The target is a thiamine pyrophosphate enzyme N-terminal TPP-binding domain-containing protein from Pseudomonadota.

Target sequence: MHWIQVIIGPLETLTAARRELPAAVVCPLRQGFALIPITDEVEAALRVRGDQALAVRPHSGEMAVGVARLAAELSEAGPIVYAATYIHGGTGGQDAIAWLGGQVVINLGDDEDAMSPWPDSPISRVLRHIGVVAAEGEDEFDALGLGSHRSNEAWAKEAALDGAQGG

Starting nanobody, numbered sequentially rather than by an antibody scheme: QVQLQESGGGLVQAGGSLRLSCAVSGITFSDAVMYWYRQAPGKQRELVAIINLEGETLYADSAKGRFTISRDNTKNTVYLQMDNLKPEDTAVYYCNALVKKVLYWGQGTQVTVSS

Here is the predicted structure of the unmutated complex.
């Protein structure tokens, strides 16, 4: 099973975002990016702020309330990506949405009954168009290290352990 | 200093064509993902087309089949060829460059399509 919902962006941008969203955990990725897993705690914090959903939706899945507004706001400083996987038993798919300068620039997802073939998954294609570099023989999903954990909770736990080790 | 300078806008009859250019300086153009956006009066800015470092392209639904983005890395220039123009294409067109996670905006060029 591979089930994540994350916001991806420049490490500095996401680190600064914690001031307004202290429930967020920031997990470093490669190439100067990081992610925030959209955990239940983050989703609840976005609802409490009285978030007003923007008229943008993932292709095949559901995005937590307030994520689009957060992503649009953060994207004033650089690219922000919503990435989601819904993979169980070799079926399912992906969604990916990118914002730049407060606006959606890409919104890709798998069709209901067909996952996109490697290396052109929705997440890799979106990451490619925001300038993630993949070596020959890898896709952009792998180039950033997104495969390190299969759930939001695992990503959040990893960051907590890293902070304790640094401490 | 980074500069993005759009040109090629103007007044054109419906069904006509225009070619926009955006000359880029002050960054390594071959490392840039280039974008065309447009904004009509009273409307939100919208994406038109993307061309990445490797020349792969993506188009908004409103542009597919009519507009073509291209780049010339020897001239540090991105282009937008616009064919079969419609009055709904009337807008200020902006080029953007994304380099090393930093977004740069051009000043815009006006395109006006008359009936």

Every structure and every effect on binding described here comes from computation, not from experiment.

## Design 1: p.Asn52Tyr

The starting nanobody is our first template, the best design so far against which a replacement is judged. Its Asn52, in the CDR2 loop, only grazes Arg128 and His129 on a target helix. The prediction is that p.Asn52Tyr greatly weakens binding. No reliable pose emerges, perhaps because a large ring cannot fit so close to the helix.

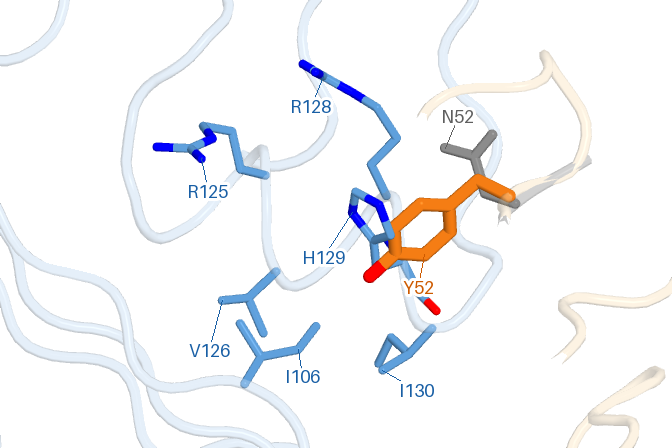
p.Asn52Tyr overlaid on the template's pose, with the old side chain gray, the new one orange and target residues, including Arg128 and His129, blue. The close-ups each come from a single predicted structure, whose polar contacts are dashed; the text counts only contacts that most of the models share.

## Design 2: p.Ile50Ala

Also in CDR2, Ile50 rests against the target's Ile106 and His129. With p.Ile50Ala, affinity is expected to fall. The binder's placement becomes uncertain, and a likely reason is that alanine's single methyl group cannot fill the space between those two residues.

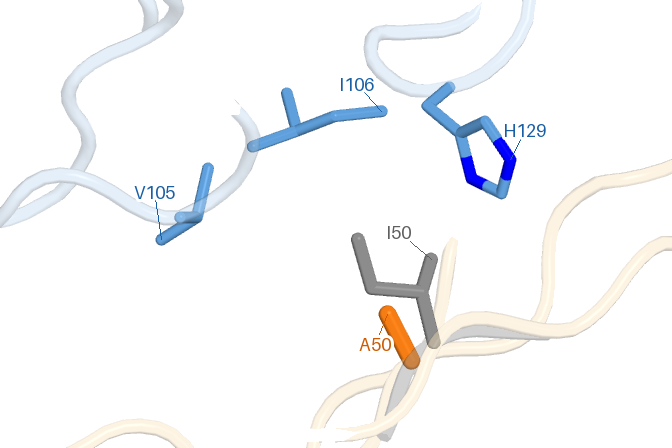
p.Ile50Ala beside target Val105, Ile106 and His129.

## Design 3: p.Leu98Met

Leu98, in CDR3, sits on a hydrophobic patch formed by the target's Pro79, Leu100 and Ile130. The computed verdict on p.Leu98Met is affinity-reducing, and there is no dependable pose to inspect. Methionine is also hydrophobic, so the patch may prefer leucine's compact, branched shape to a longer, more flexible chain.

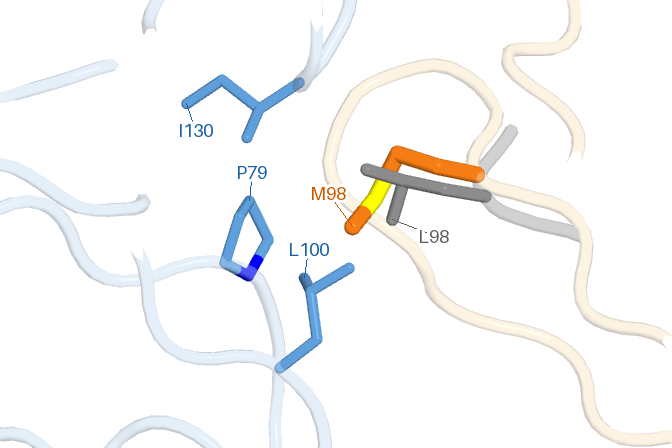
p.Leu98Met with target Pro79, Leu100 and Ile130.

## Design 4: p.Leu103Ser

Further along CDR3, Leu103 leans on Leu100 in a target strand. By the model's reckoning, the p.Leu103Ser variant is a weaker binder than the template. Its contacts cannot be assigned with confidence, but a small, polar serine probably gives up the hydrophobic contact between the two leucines.

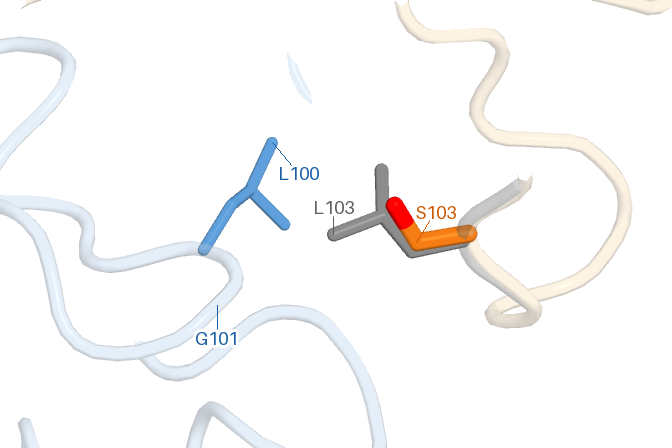
p.Leu103Ser overlaid on the template's pose, near target Leu100 and Gly101.

## Design 5: p.Leu103Lys

The same binder leucine, next to target Leu100, now becomes a long, positively charged lysine. Computationally, the binder carrying p.Leu103Lys compares very unfavorably with the template and finds no convincing pose. Shielding a charge from water is costly, which may explain why lysine fares even worse than serine.

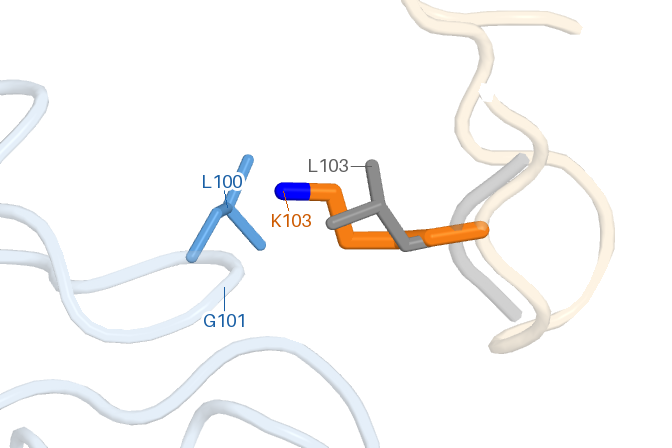
p.Leu103Lys overlaid on the template's pose, near target Leu100 and Gly101.

## Design 6: p.Tyr35Ala

Tyr35, in CDR1, touches the target's Leu100 and Val105 and hydrogen-bonds to the backbone of its His129. Against this target, p.Tyr35Ala is predicted to make for a worse binder. The complex is too uncertain to read, but alanine lacks both the ring and the hydroxyl, and either loss could matter.

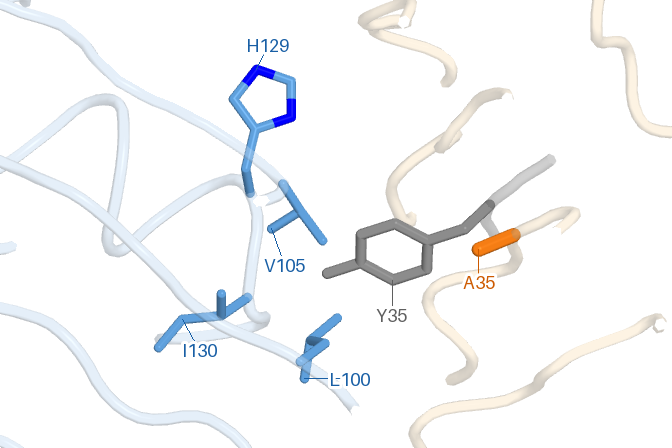
p.Tyr35Ala among target Leu100, Val105, His129 and Ile130.

## Design 7: p.Val33Ile

Val33, in CDR1, lies against target His129, and isoleucine extends it by one carbon. In the model, p.Val33Ile sharply weakens binding to the target. No trustworthy pose is available to explain so large an effect, though space beside the helix may be tight.

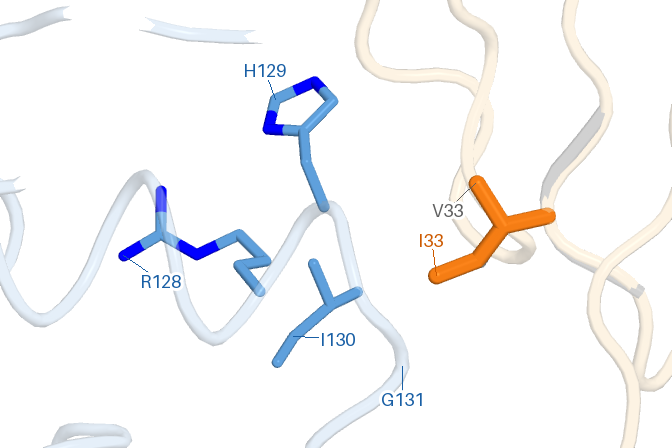
p.Val33Ile overlaid on the template's pose, by target Arg128, His129, Ile130 and Gly131.

## Design 8: p.Leu58Lys

Leu58, in CDR2, contacts the target's Leu108 and His129. With p.Leu58Lys, predicted affinity drops steeply, and the binder has no well-defined placement. Lysine plausibly sacrifices hydrophobic packing while bringing a positive charge near target Arg125. The starting nanobody remains the template.

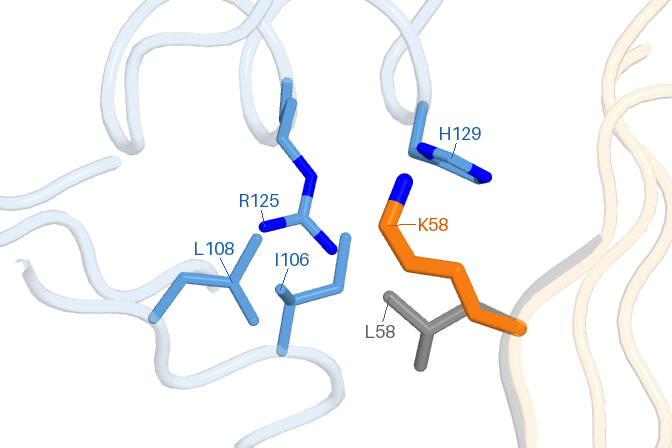
p.Leu58Lys overlaid on the template's pose, with target Ile106, Leu108, Arg125 and His129.

## Design 9: p.Glu54Lys

Glu54, in CDR2, has no consistent contact with the target, and lysine reverses its charge. The computed verdict on p.Glu54Lys is affinity-enhancing, so this design becomes the template.

Lys54 forms a salt bridge with target Glu140, although it also comes close to the positive charge of target Arg128. The new attraction seems to outweigh that repulsion.

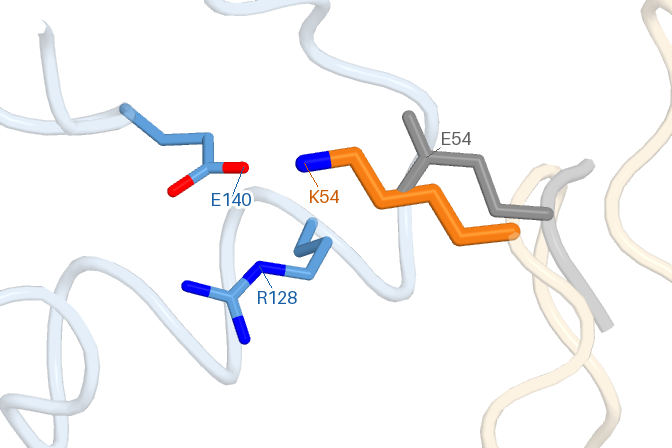
p.Glu54Lys with target Arg128 and Glu140.

## Design 10: p.Lys54Arg

The binder's new Lys54, paired with target Glu140 and close to target Arg128, changes to arginine. The model rates the p.Lys54Arg variant about as good a binder as the template. Arginine keeps both charge interactions and adds packing against Arg128, to no evident benefit. Positive charge appears to matter more than shape here, and Lys54 stays.

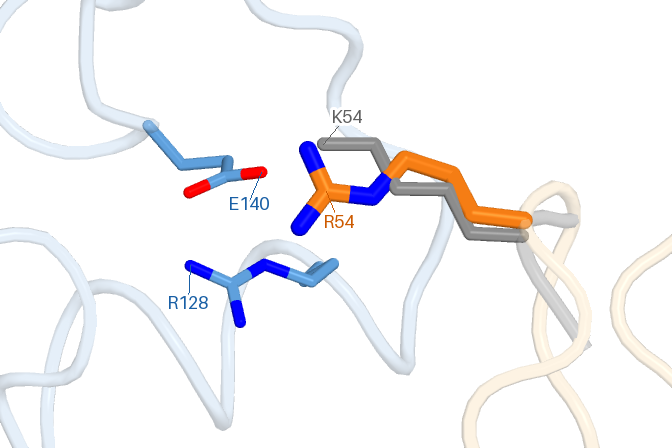
p.Lys54Arg with target Arg128 and Glu140.

## Design 11: p.Glu56Arg

Glu56, in CDR2, makes a salt bridge with target Arg128. Computationally, the binder carrying p.Glu56Arg binds far less favorably than the template. It has no reliable pose, most likely because the replacement turns an attraction into a repulsion between arginines.

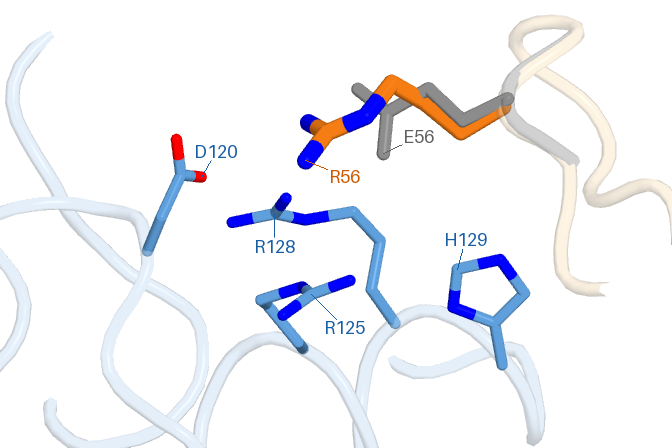
p.Glu56Arg overlaid on the template's pose, near target Asp120, Arg125, Arg128 and His129.

## Design 12: p.Val33Ile

The binder's Val33, still touching target His129, becomes isoleucine, this time with Lys54 present. On this template, p.Val33Ile makes for a worse predicted binder. Ile33 keeps the His129 contact and also reaches target Ile130, so the contacts alone do not explain the loss. Both attempts suggest that valine is the better fit.

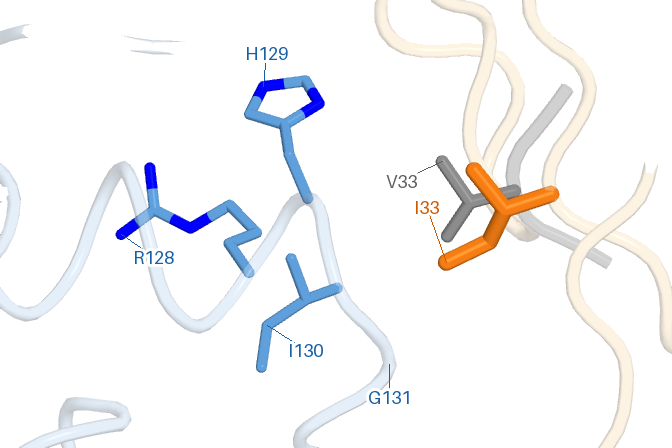
p.Val33Ile beside target Arg128, His129, Ile130 and Gly131.

## Design 13: p.Leu58Tyr

In the current template, Leu58 rests on the target's Ile106 and His129. The prediction is that p.Leu58Tyr leaves binding about as it is. Tyr58 touches Ile106 but not His129, and the binder's Ile50 loses its own contact with Ile106. The larger ring may simply redistribute the packing, and the template keeps leucine.

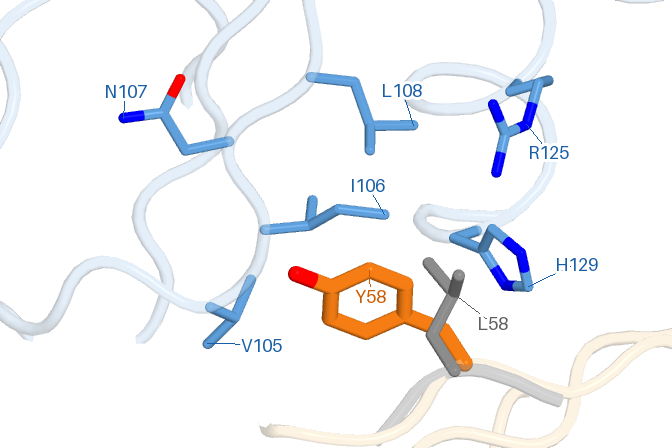
p.Leu58Tyr with nearby target residues, including Ile106, Leu108 and His129.

## Design 14: p.Asn52Ser

The binder's Asn52 now sits against target Arg128 and His129 and hydrogen-bonds to the latter. With p.Asn52Ser, affinity is expected to rise, and Ser52 joins Lys54 in the template.

Serine itself only brushes those two residues, but contacts shift elsewhere. Binder Glu56 gains a salt bridge with target Arg125 while approaching the negatively charged target Asp120, and framework Arg45 gains a backbone hydrogen bond with target Gln103. Binder Lys54 loses both its bridge to target Glu140 and its repulsive approach to Arg128. A smaller residue at position 52 may let the loop settle better against the helix, which would also fit tyrosine's poor result.

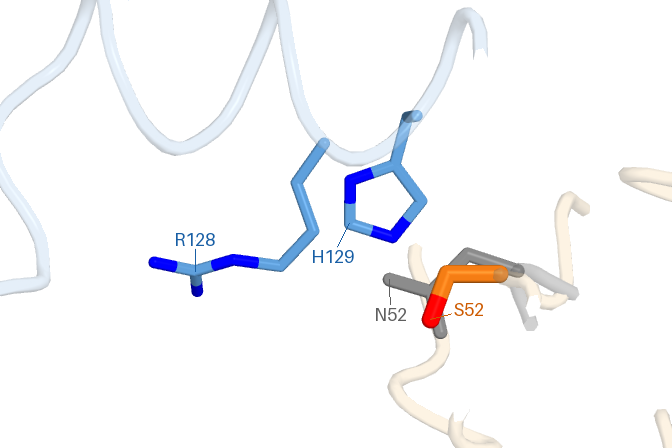
p.Asn52Ser beside target Arg128 and His129.

## Design 15: p.Glu56Ile

Though close to target Asp120, the binder's Glu56 now pairs with target Arg125 and Arg128, lies against Arg128 and His129, and makes a backbone hydrogen bond with His129. The computed verdict on p.Glu56Ile is strongly affinity-reducing, with no credible pose. Since both a neutral and a positive replacement fare badly, the negative charge is probably what this position needs.

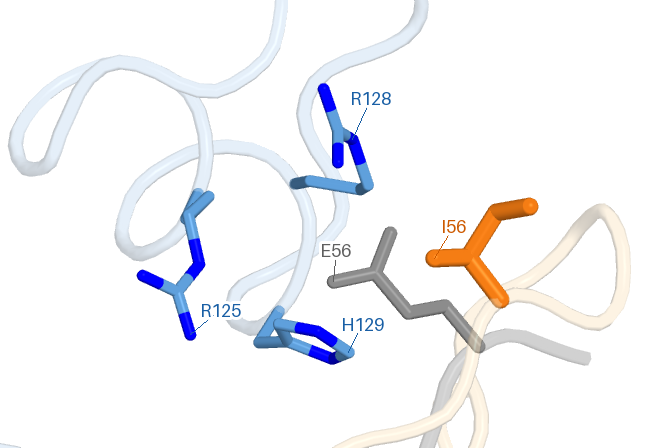
p.Glu56Ile with target Arg125, Arg128 and His129.

## Design 16: p.Lys101Phe

Lys101, in CDR3, lies among the target's Pro10, Gly32, Phe33 and Pro79 and hydrogen-bonds to the backbone of its Gln31. By the model's reckoning, the p.Lys101Phe variant is a much stronger binder than the template, and it takes over that role.

Phe101 gives up the hydrogen bond but keeps the same packing partners. Prolines and phenylalanine offer nonpolar ring surfaces, which probably suit an aromatic side chain far better than a flexible, charged one.

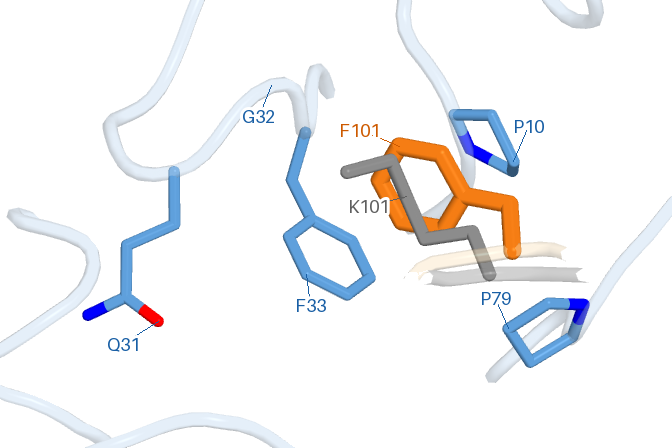
p.Lys101Phe among target Pro10, Gln31, Gly32, Phe33 and Pro79.

## Design 17: p.Leu58Ile

The binder's Leu58, still on target Ile106 and His129, is swapped for its isomer. Computationally, the binder carrying p.Leu58Ile binds comparably to the template. Ile58 keeps both contacts and also touches target Arg125. The position seems to accept several largely hydrophobic shapes, and leucine stays.

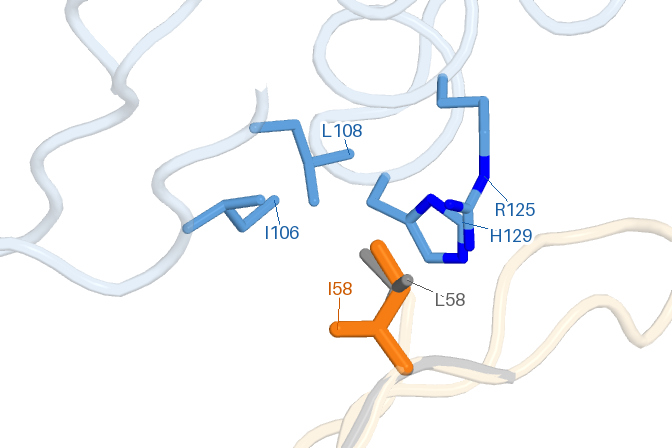
p.Leu58Ile with target Ile106, Leu108, Arg125 and His129.

## Design 18: p.Leu98Phe

In this template, Leu98 of CDR3 contacts the target's Pro79 and Ile130. Against the target, p.Leu98Phe is predicted to make for a far worse binder. Phe98 keeps those contacts and adds target Gly78, but the binder's Phe101 loses touch with Pro79. The two rings may compete for space, and the earlier methionine result also points to a preference for leucine's shape.

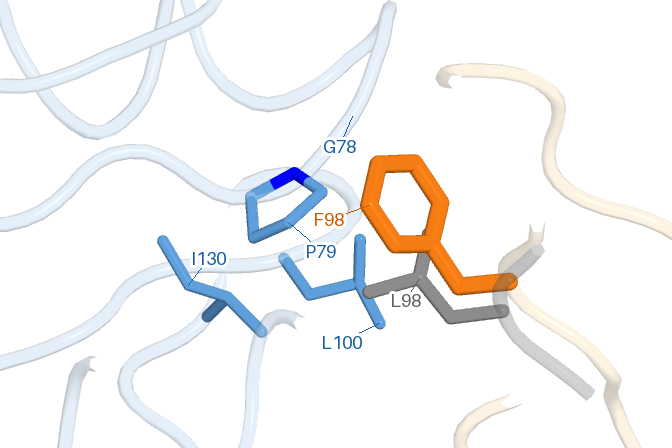
p.Leu98Phe with target Gly78, Pro79, Leu100 and Ile130.

## What this target wants from a binder

The best design overall is design 16, which carries p.Asn52Ser, p.Glu54Lys and p.Lys101Phe. It has a confidently modelled interface and is predicted to bind far better than the starting nanobody.

Final sequence: QVQLQESGGGLVQAGGSLRLSCAVSGITFSDAVMYWYRQAPGKQRELVAIISLKGETLYADSAKGRFTISRDNTKNTVYLQMDNLKPEDTAVYYCNALVKFVLYWGQGTQVTVSS

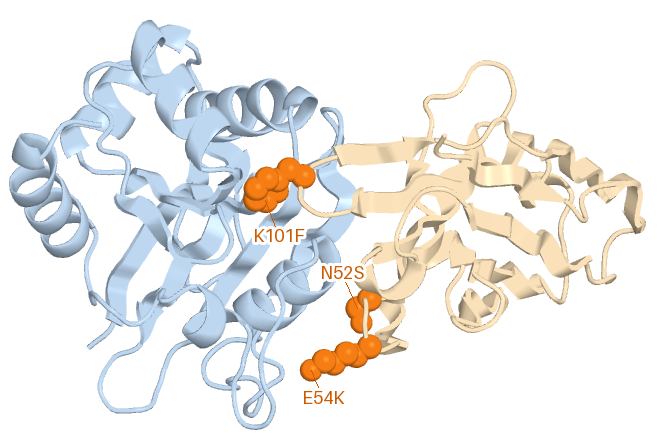
The final complex, with the target pale blue, the binder pale orange and the side chains changed from the start as orange spheres.

The predictions favor well-fitted hydrophobic side chains in CDR3: phenylalanine at 101 against the target's Pro10, Phe33 and Pro79, leucine at 98 against its Pro79 and Ile130, and leucine at 103 against its Leu100. Around target His129, they favor keeping the binder's Val33, Tyr35 and Ile50, while position 58 accepts leucine, isoleucine or tyrosine. Framework Tyr37 and Leu47 cover target Val105 but remain untested.

In CDR2, the predictions favor a glutamate at 56 facing target Arg125 and Arg128, a small serine at 52, and lysine or arginine at 54. In the final complex, Lys54 hydrogen-bonds to the backbone of target Ala134, so its earlier salt bridge may be dispensable.

The changes to avoid in the binder, by the same predictions, are added bulk at 33 or 52, methionine or phenylalanine at 98, trimming 35 or 50 to alanine, lysine at 58, a polar or charged residue at 103, and loss of the negative charge at 56.